# A nanobody against a helical face of dynein light chain

An aspartate projected from a helix of our target, a dynein light chain from flowering plants (Mesangiospermae), and the starting nanobody met it with both side chain and backbone. Every structure and binding verdict here came from computation, not measurement.

The target: MLEGKAVVGETDMLQTMQQDALHLAAKALDIFDVTESTDIARFIKKDFDRVHGPGWQCIVGMDFGSFVTHYHGCFIHFCIGNLAILLFKGLGREVVSSTGDC

The starting nanobody: EVQLVESGGGLVQPGGSLRLSCAASGFTISSSYEIGWVRRAPGKGEELVAYILPKIEVTWYADSVKGRFTISADISKNTAYLQMNSLRVEDTAVYYCARLEHVPGREPVPDYWGQGTLVTVSS

Predicted structure:
Amino acid sequence: MLEGKAVVGETDMLQTMQQDALHLAAKALDIFDVTESTDIARFIKKDFDRVHGPGWQCIVGMDFGSFVTHYHGCFIHFCIGNLAILLFKGLGREVVSSTGDC
Amino acid sequence: EVQLVESGGGLVQPGGSLRLSCAASGFTISSSYEIGWVRRAPGKGEELVAYILPKIEVTWYADSVKGRFTISADISKNTAYLQMNSLRVEDTAVYYCARLEHVPGREPVPDYWGQGTLVTVSS
């Protein structure tokens, strides 16, 4: 079970939406192990789509680079311990895909 | 049965400090609930003062206490703490520990309350 301080990196979300993302990540870590990064990403993305409308993207891992285009107020990058989480609402038509762990 | 038991209230002079404790039972504070303090002062109604999500140490403070109060938790003791520094007369209130449910887009809402502990700040 991963426990560790959440550290918010870059975000343009309102404070309440940041708290939504952090709370949801904590819930995901009660269900999934940190090595199950695709399952964590799917859990967070699906719940954000349900609560905040469709189009959310989520990437979870230990170390990754990213460069994304997103709607205003719809981006957060944060870490819980050494687990990094990127959550944003991107531009484009909805096509849902997931990746397995390598 | 969920129970929250506050302690640490008392009388203190302005500029002083107190530390409140909230011992939880019936649930673990390492869960996805937030835990925090709501205060009731004469003529002011209820104010959510601070809360913490202990699993990942996410905290929130009302503007009225930011920089003066510090919330923390000790998961091994199933207990949350509120360190109150630089106390002012307007901090006088009954302080209630509360378990809070997350509400998307809003402040969390209490679902269980303690009995309260009185904090009086006067010279």

Numbering runs sequentially along each chain, without an antibody scheme. That aspartate was target D20, and it faced the binder's CDR3. CDR2 lay against target L22, A26 and D30 and the strand residue A6, while CDR1 touched K27.

Mutations were always in the binder. Each candidate was built on the template, the best design so far, and its mutations were carried forward only if it became the new template.

## Around the helix and the neighboring strand

The first candidate combined V58G and G105L. V58 had rested on target L22, and the G105 backbone had hydrogen-bonded to D20. Predicted engagement of the target waned. L105 kept that bond and reached target M17 and H52, but G58 left L22, a loss that may have outweighed the gains.

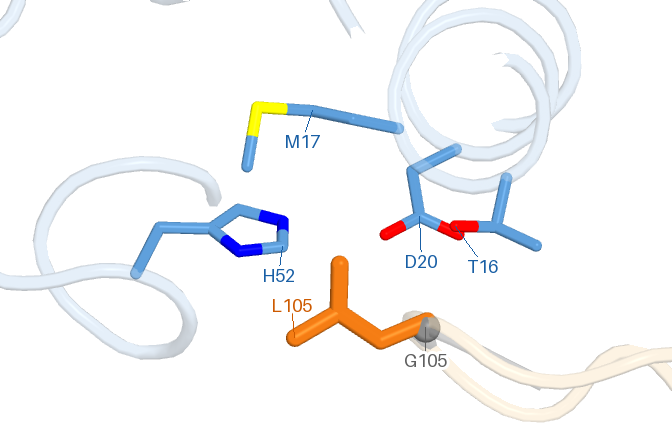
G105L beside target M17, D20 and H52, with the old residue gray, the new one orange and target residues blue. The close-ups each come from a single predicted structure, whose polar contacts are dashed; the text goes by what most predictions agree on, which may be fewer bonds.

Next came S32N and E34H in CDR1, where serine had touched target K27 and glutamate had grazed H23. The binder's modelled hold was about unchanged. Both new residues settled on H23, while binder K55 stopped packing against L29 and D30, perhaps an even trade.

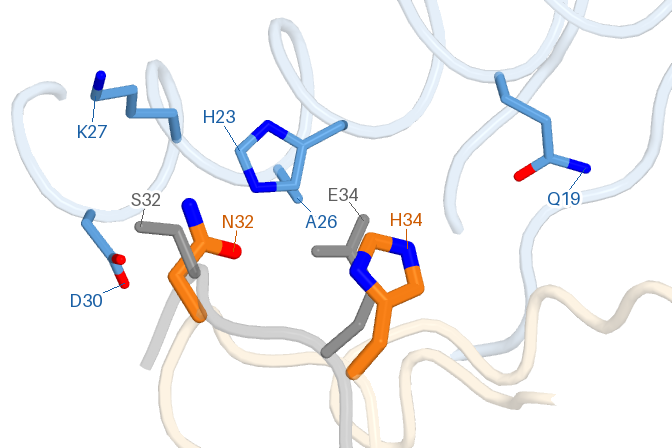
S32N and E34H near target H23, K27 and D30.

I56P was paired with R106M. I56 had nestled among target A6, L22, A26 and I80, with a backbone-to-backbone hydrogen bond to A6; R106 had only brushed T16. The prediction was a binder far looser than the template, with no reliable pose. Proline lacks an amide hydrogen and restricts the backbone, so it may have disrupted the A6 pairing, though R106M was not tested separately.

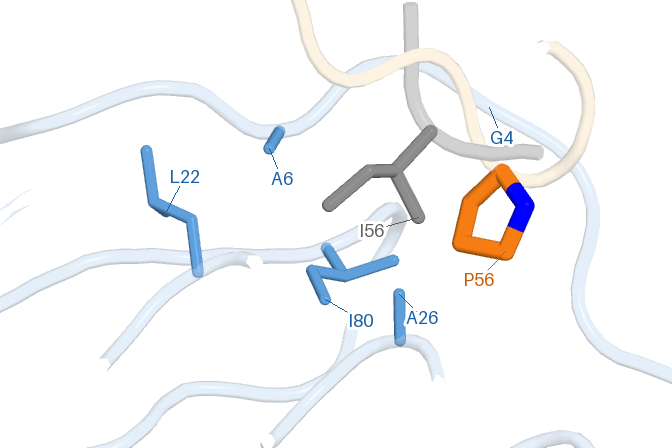
I56P among target A6, L22, A26 and I80.

I56D changed that same isoleucine, alongside Y51F at a tyrosine that had skimmed target Q19. Computed engagement weakened, and the binder could not be placed confidently. Burying a carboxylate among nonpolar side chains is costly, which offered a plausible explanation.

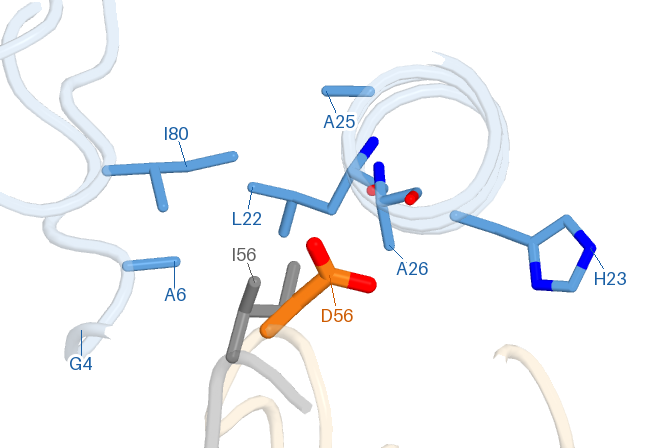
I56D, laid onto the earlier design's pose, near target A6, L22, A26 and I80.

G105N, alone, replaced the glycine whose backbone bonded to target D20. The predicted hold stayed about the same. Asparagine kept that bond and added nothing, suggesting that the main chain did the work here.

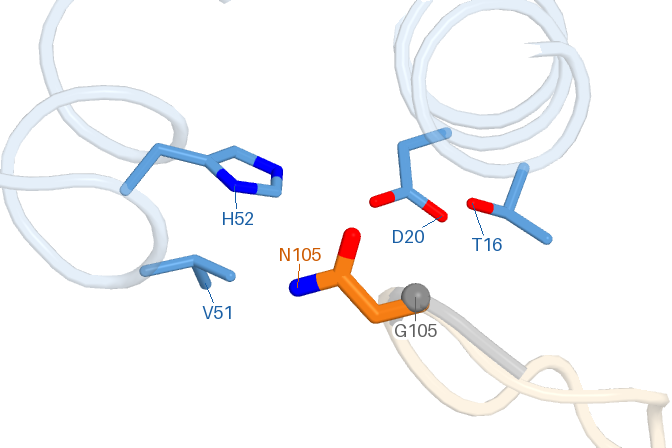
G105N beside target T16, D20, V51 and H52.

## CDR2 and CDR3

Now consider E57N with P104L. E57 had lain against target K5, and P104 against V51. The binder was predicted to be tighter, and this candidate became the template. N57 stayed on K5, while L104 spread across target D20, L24, D47 and V51. Binder T59 gained a backbone hydrogen bond to Q19, and W60 met Q15 and Q19, although K55 and H102 lost some packing. Leucine probably filled space that proline could not reach, but this pair alone could not assign the credit.

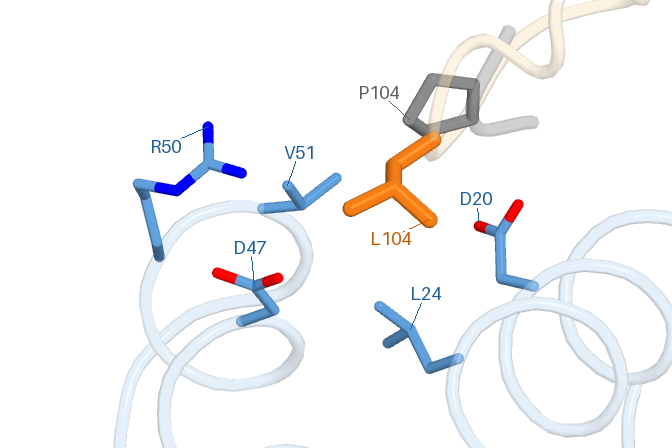
P104L among target D20, L24, D47 and V51.

I56L and N57D changed the isoleucine in the nonpolar patch and the asparagine against target K5. Predicted engagement persisted essentially unchanged. L56 retained the A6 bond and the contacts with A26 and I80, though not L22, and D57 remained on K5. The patch apparently tolerated another hydrophobic shape.

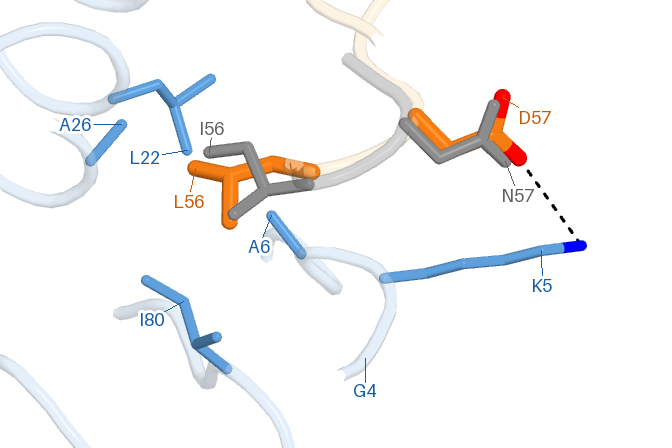
I56L and N57D near target K5, A6, L22, A26 and I80.

In CDR3, H102S came with V103K. H102 had leaned on target Q19 and H23 and hydrogen-bonded to D20, which V103 scarcely reached. The modelled hold loosened sharply. S102 kept only H23, K103 made no salt bridge to D20, and binder W60 lost Q15 and Q19. Serine was probably too short to do the histidine's job, although the lysine may also have contributed.

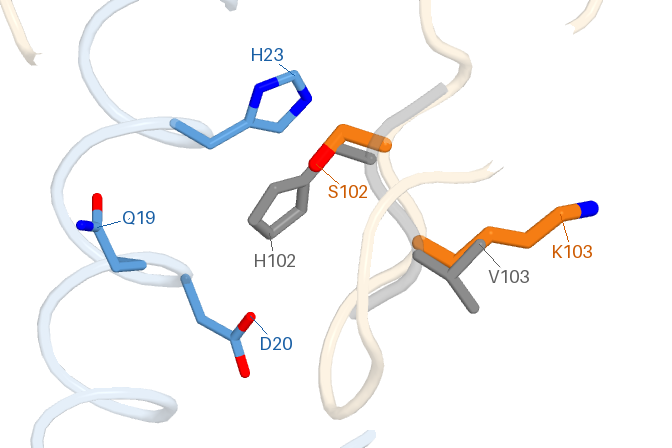
H102S and V103K beside target Q19, D20 and H23.

S32D and K55D altered two partners of target D30. In this template S32 hydrogen-bonded to it, while K55 formed a salt bridge with it and touched A26. The calculation pointed to a much looser binder and gave no trustworthy pose. Repulsion was the likely cause, since two carboxylates had been placed near a third.

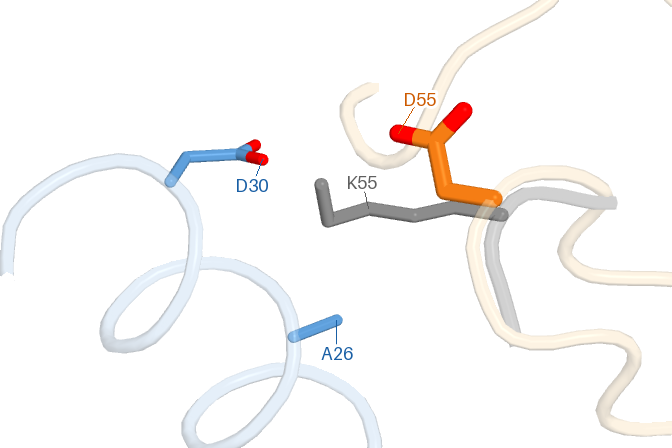
K55D near target A26 and D30.

V58L and L104P changed the valine on target L22 and the leucine spanning D20, L24, D47 and V51. Predicted engagement declined. L58 added Q19, but proline retained only V51, and binder T59 and W60 lost their glutamine contacts. Any benefit of the larger residue at 58 seemed insufficient to cover those losses.

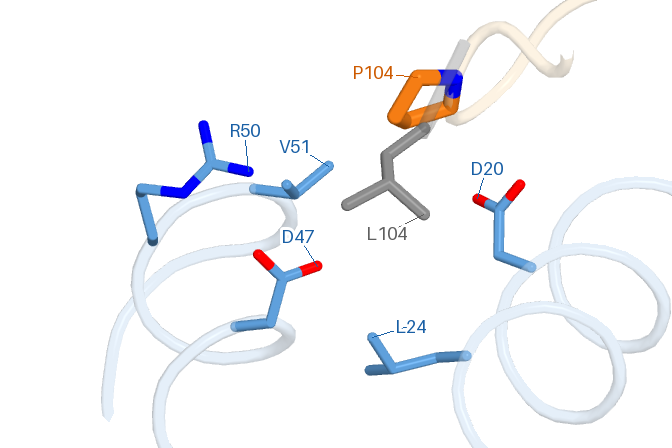
L104P among target D20, L24, D47 and V51.

Another candidate joined L104P to K55P, replacing that same leucine and the lysine that touched target A26 and bridged to D30. The computed hold slackened greatly. P104 again reached only V51, and P55 merely grazed target E3 and G4. Losing the salt bridge and constraining CDR2 may both have deepened the drop.

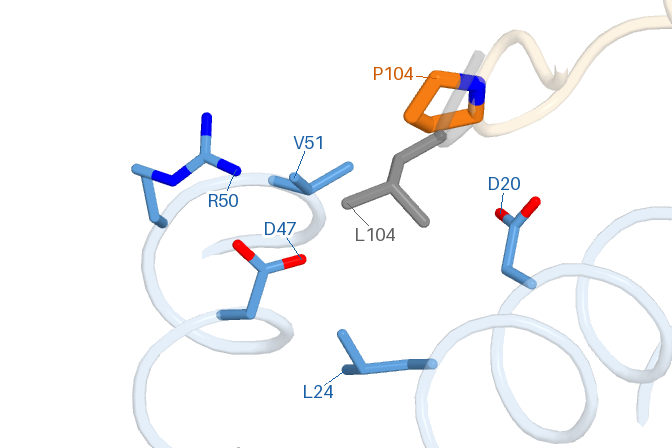
L104P with target D20, L24, D47, R50 and V51.

## CDR1 and the other loops along the helix

S32T, by itself, added a methyl group to the serine that bonded to target D30. The prediction was a tighter binder, so T32 entered the template. It lay against target K27 instead of bonding to D30. Extra nonpolar contact with the lysine's long side chain may have helped.

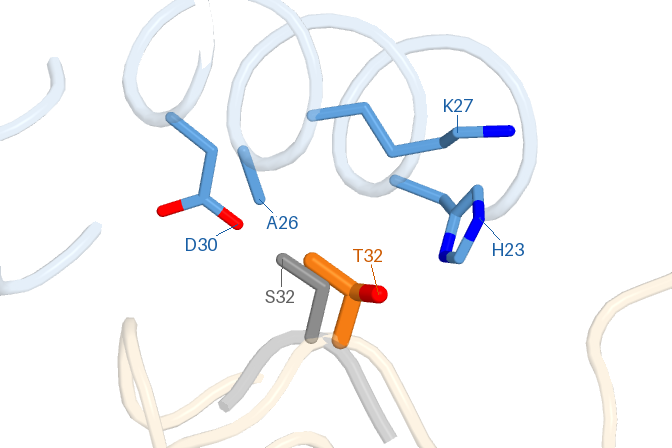
S32T near target H23, A26, K27 and D30.

Then came E34S and T59H. E34 had lightly touched target H23, and the T59 backbone had bonded to Q19. Modelled engagement fell steeply. Neither new residue held a steady contact; binder I56 also lost L22, and H102 lost Q19 and its bond to D20. The disturbance seemed to spread across loops, though the contacts did not reveal which mutation started it.

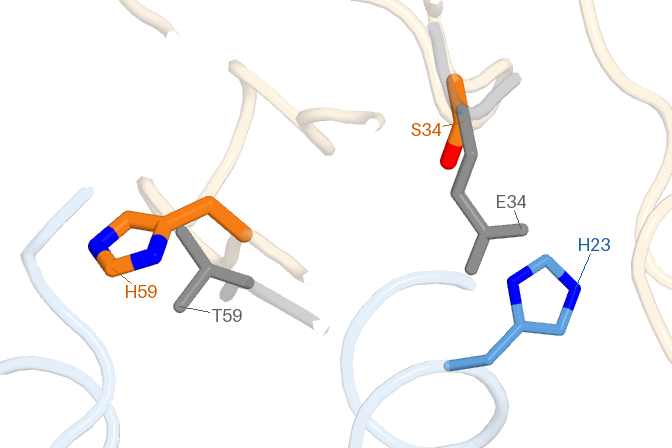
T59H and E34S with target H23.

L104P was then made alone, removing the leucine that contacted target D20, L24, D47 and V51. The predicted hold loosened. Proline kept only V51, and binder T59 lost its bond to Q19. This comparison isolated position 104 and supported the idea that leucine's reach mattered.

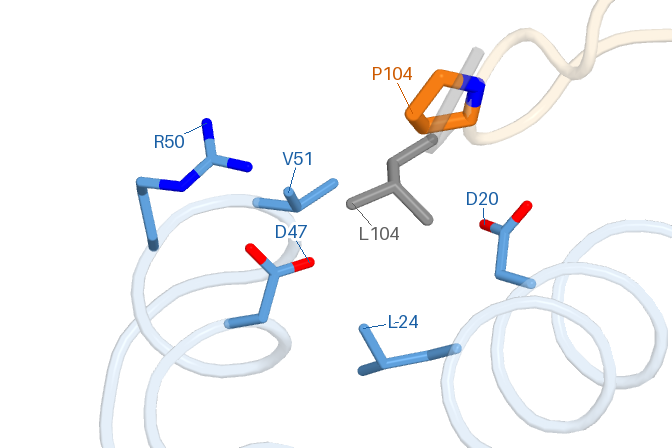
L104P beside target L24, D47, R50 and V51.

T32S with L104P restored two starting residues, replacing the threonine on target K27 and that same leucine. The binder was again expected to be looser than the template. S32 regained its bond to D30, while P104 touched only V51, consistent with lost packing at both positions.

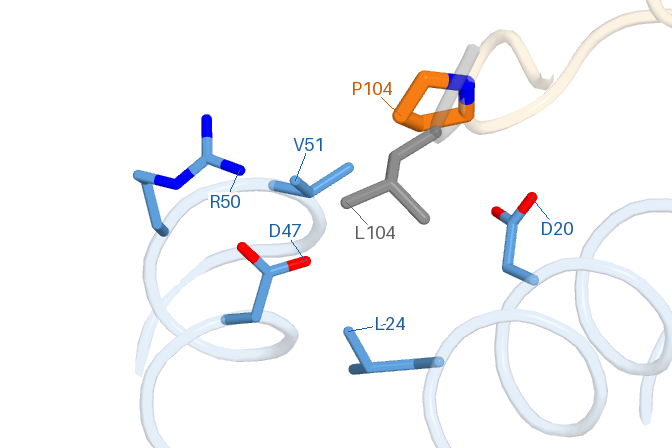
L104P facing target D20, L24, D47 and V51.

## CDR2 beside the strand

N57D, on its own, put a negative charge where asparagine had rested against target K5. Computed engagement remained about level. D57 did form a salt bridge with K5, but an exposed ion pair often barely repays the cost of shedding water, which may have been the case here.

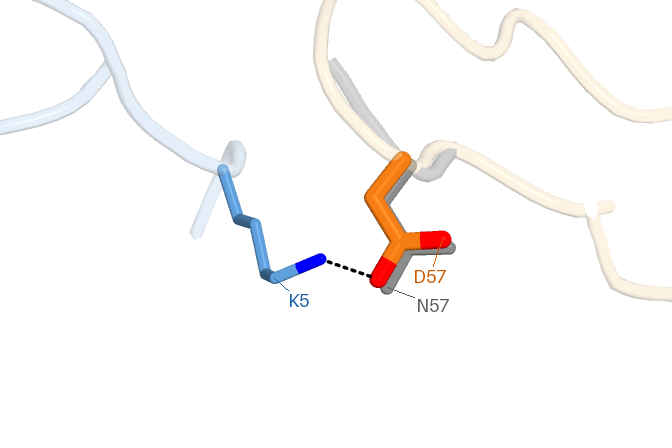
N57D beside target K5.

E34Y and I56Y introduced two tyrosines. E34 had grazed target H23, while I56 had contacted G4, A6, L22, A26 and I80. The modelled hold tightened, and both mutations were kept. Y56 preserved the A6 backbone bond, lay against A26, L29, D30 and I80, and hydrogen-bonded to D30; Y34 only brushed Q19 and H23. Binder S31 gained a bond to D30, and K55 a backbone bond to K5. In exchange, binder T32 left K27, K55 left A26, and T59 lost its Q19 bond. Tyrosine's ring and hydroxyl plausibly suited a nonpolar patch with an acidic rim, although neither mutation was tested alone.

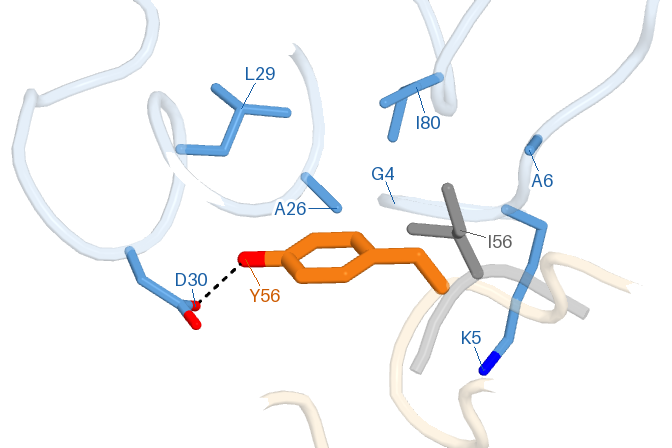
I56Y among target A6, A26, L29, D30 and I80.

## The whole interface

That candidate was the best overall. It carried S32T, E34Y, I56Y, E57N and P104L, and its predicted binding was far better than the starting design's, with a confidently modelled interface.

The final nanobody: EVQLVESGGGLVQPGGSLRLSCAASGFTISSTYYIGWVRRAPGKGEELVAYILPKYNVTWYADSVKGRFTISADISKNTAYLQMNSLRVEDTAVYYCARLEHVLGREPVPDYWGQGTLVTVSS

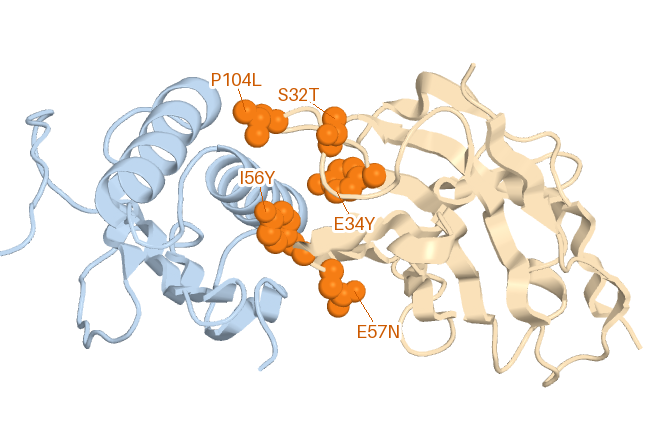
The final complex, with the target pale blue, the binder pale orange and side chains that differ from the start as orange spheres.

So what did this target want? In CDR2, the predictions favored a large, mostly nonpolar residue at 56 with its backbone paired to target A6, and a lysine at 55 opposite D30. Binder V58 covered target L22, and W60 lay on Q15 and Q19. In CDR3, they favored leucine at 104 reaching toward target L24 and V51, with H102 and the backbone of 105 holding D20. In CDR1, threonine was preferred to serine at 32, though its K27 contact did not survive into the final model, where S31 bonded to D30.

The predictions were indifferent to an added salt bridge at 57. They disfavored proline at 104 and, on the evidence of paired mutations, proline or aspartate at 55 or 56, smaller residues at 58 or 102, and E34S together with T59H.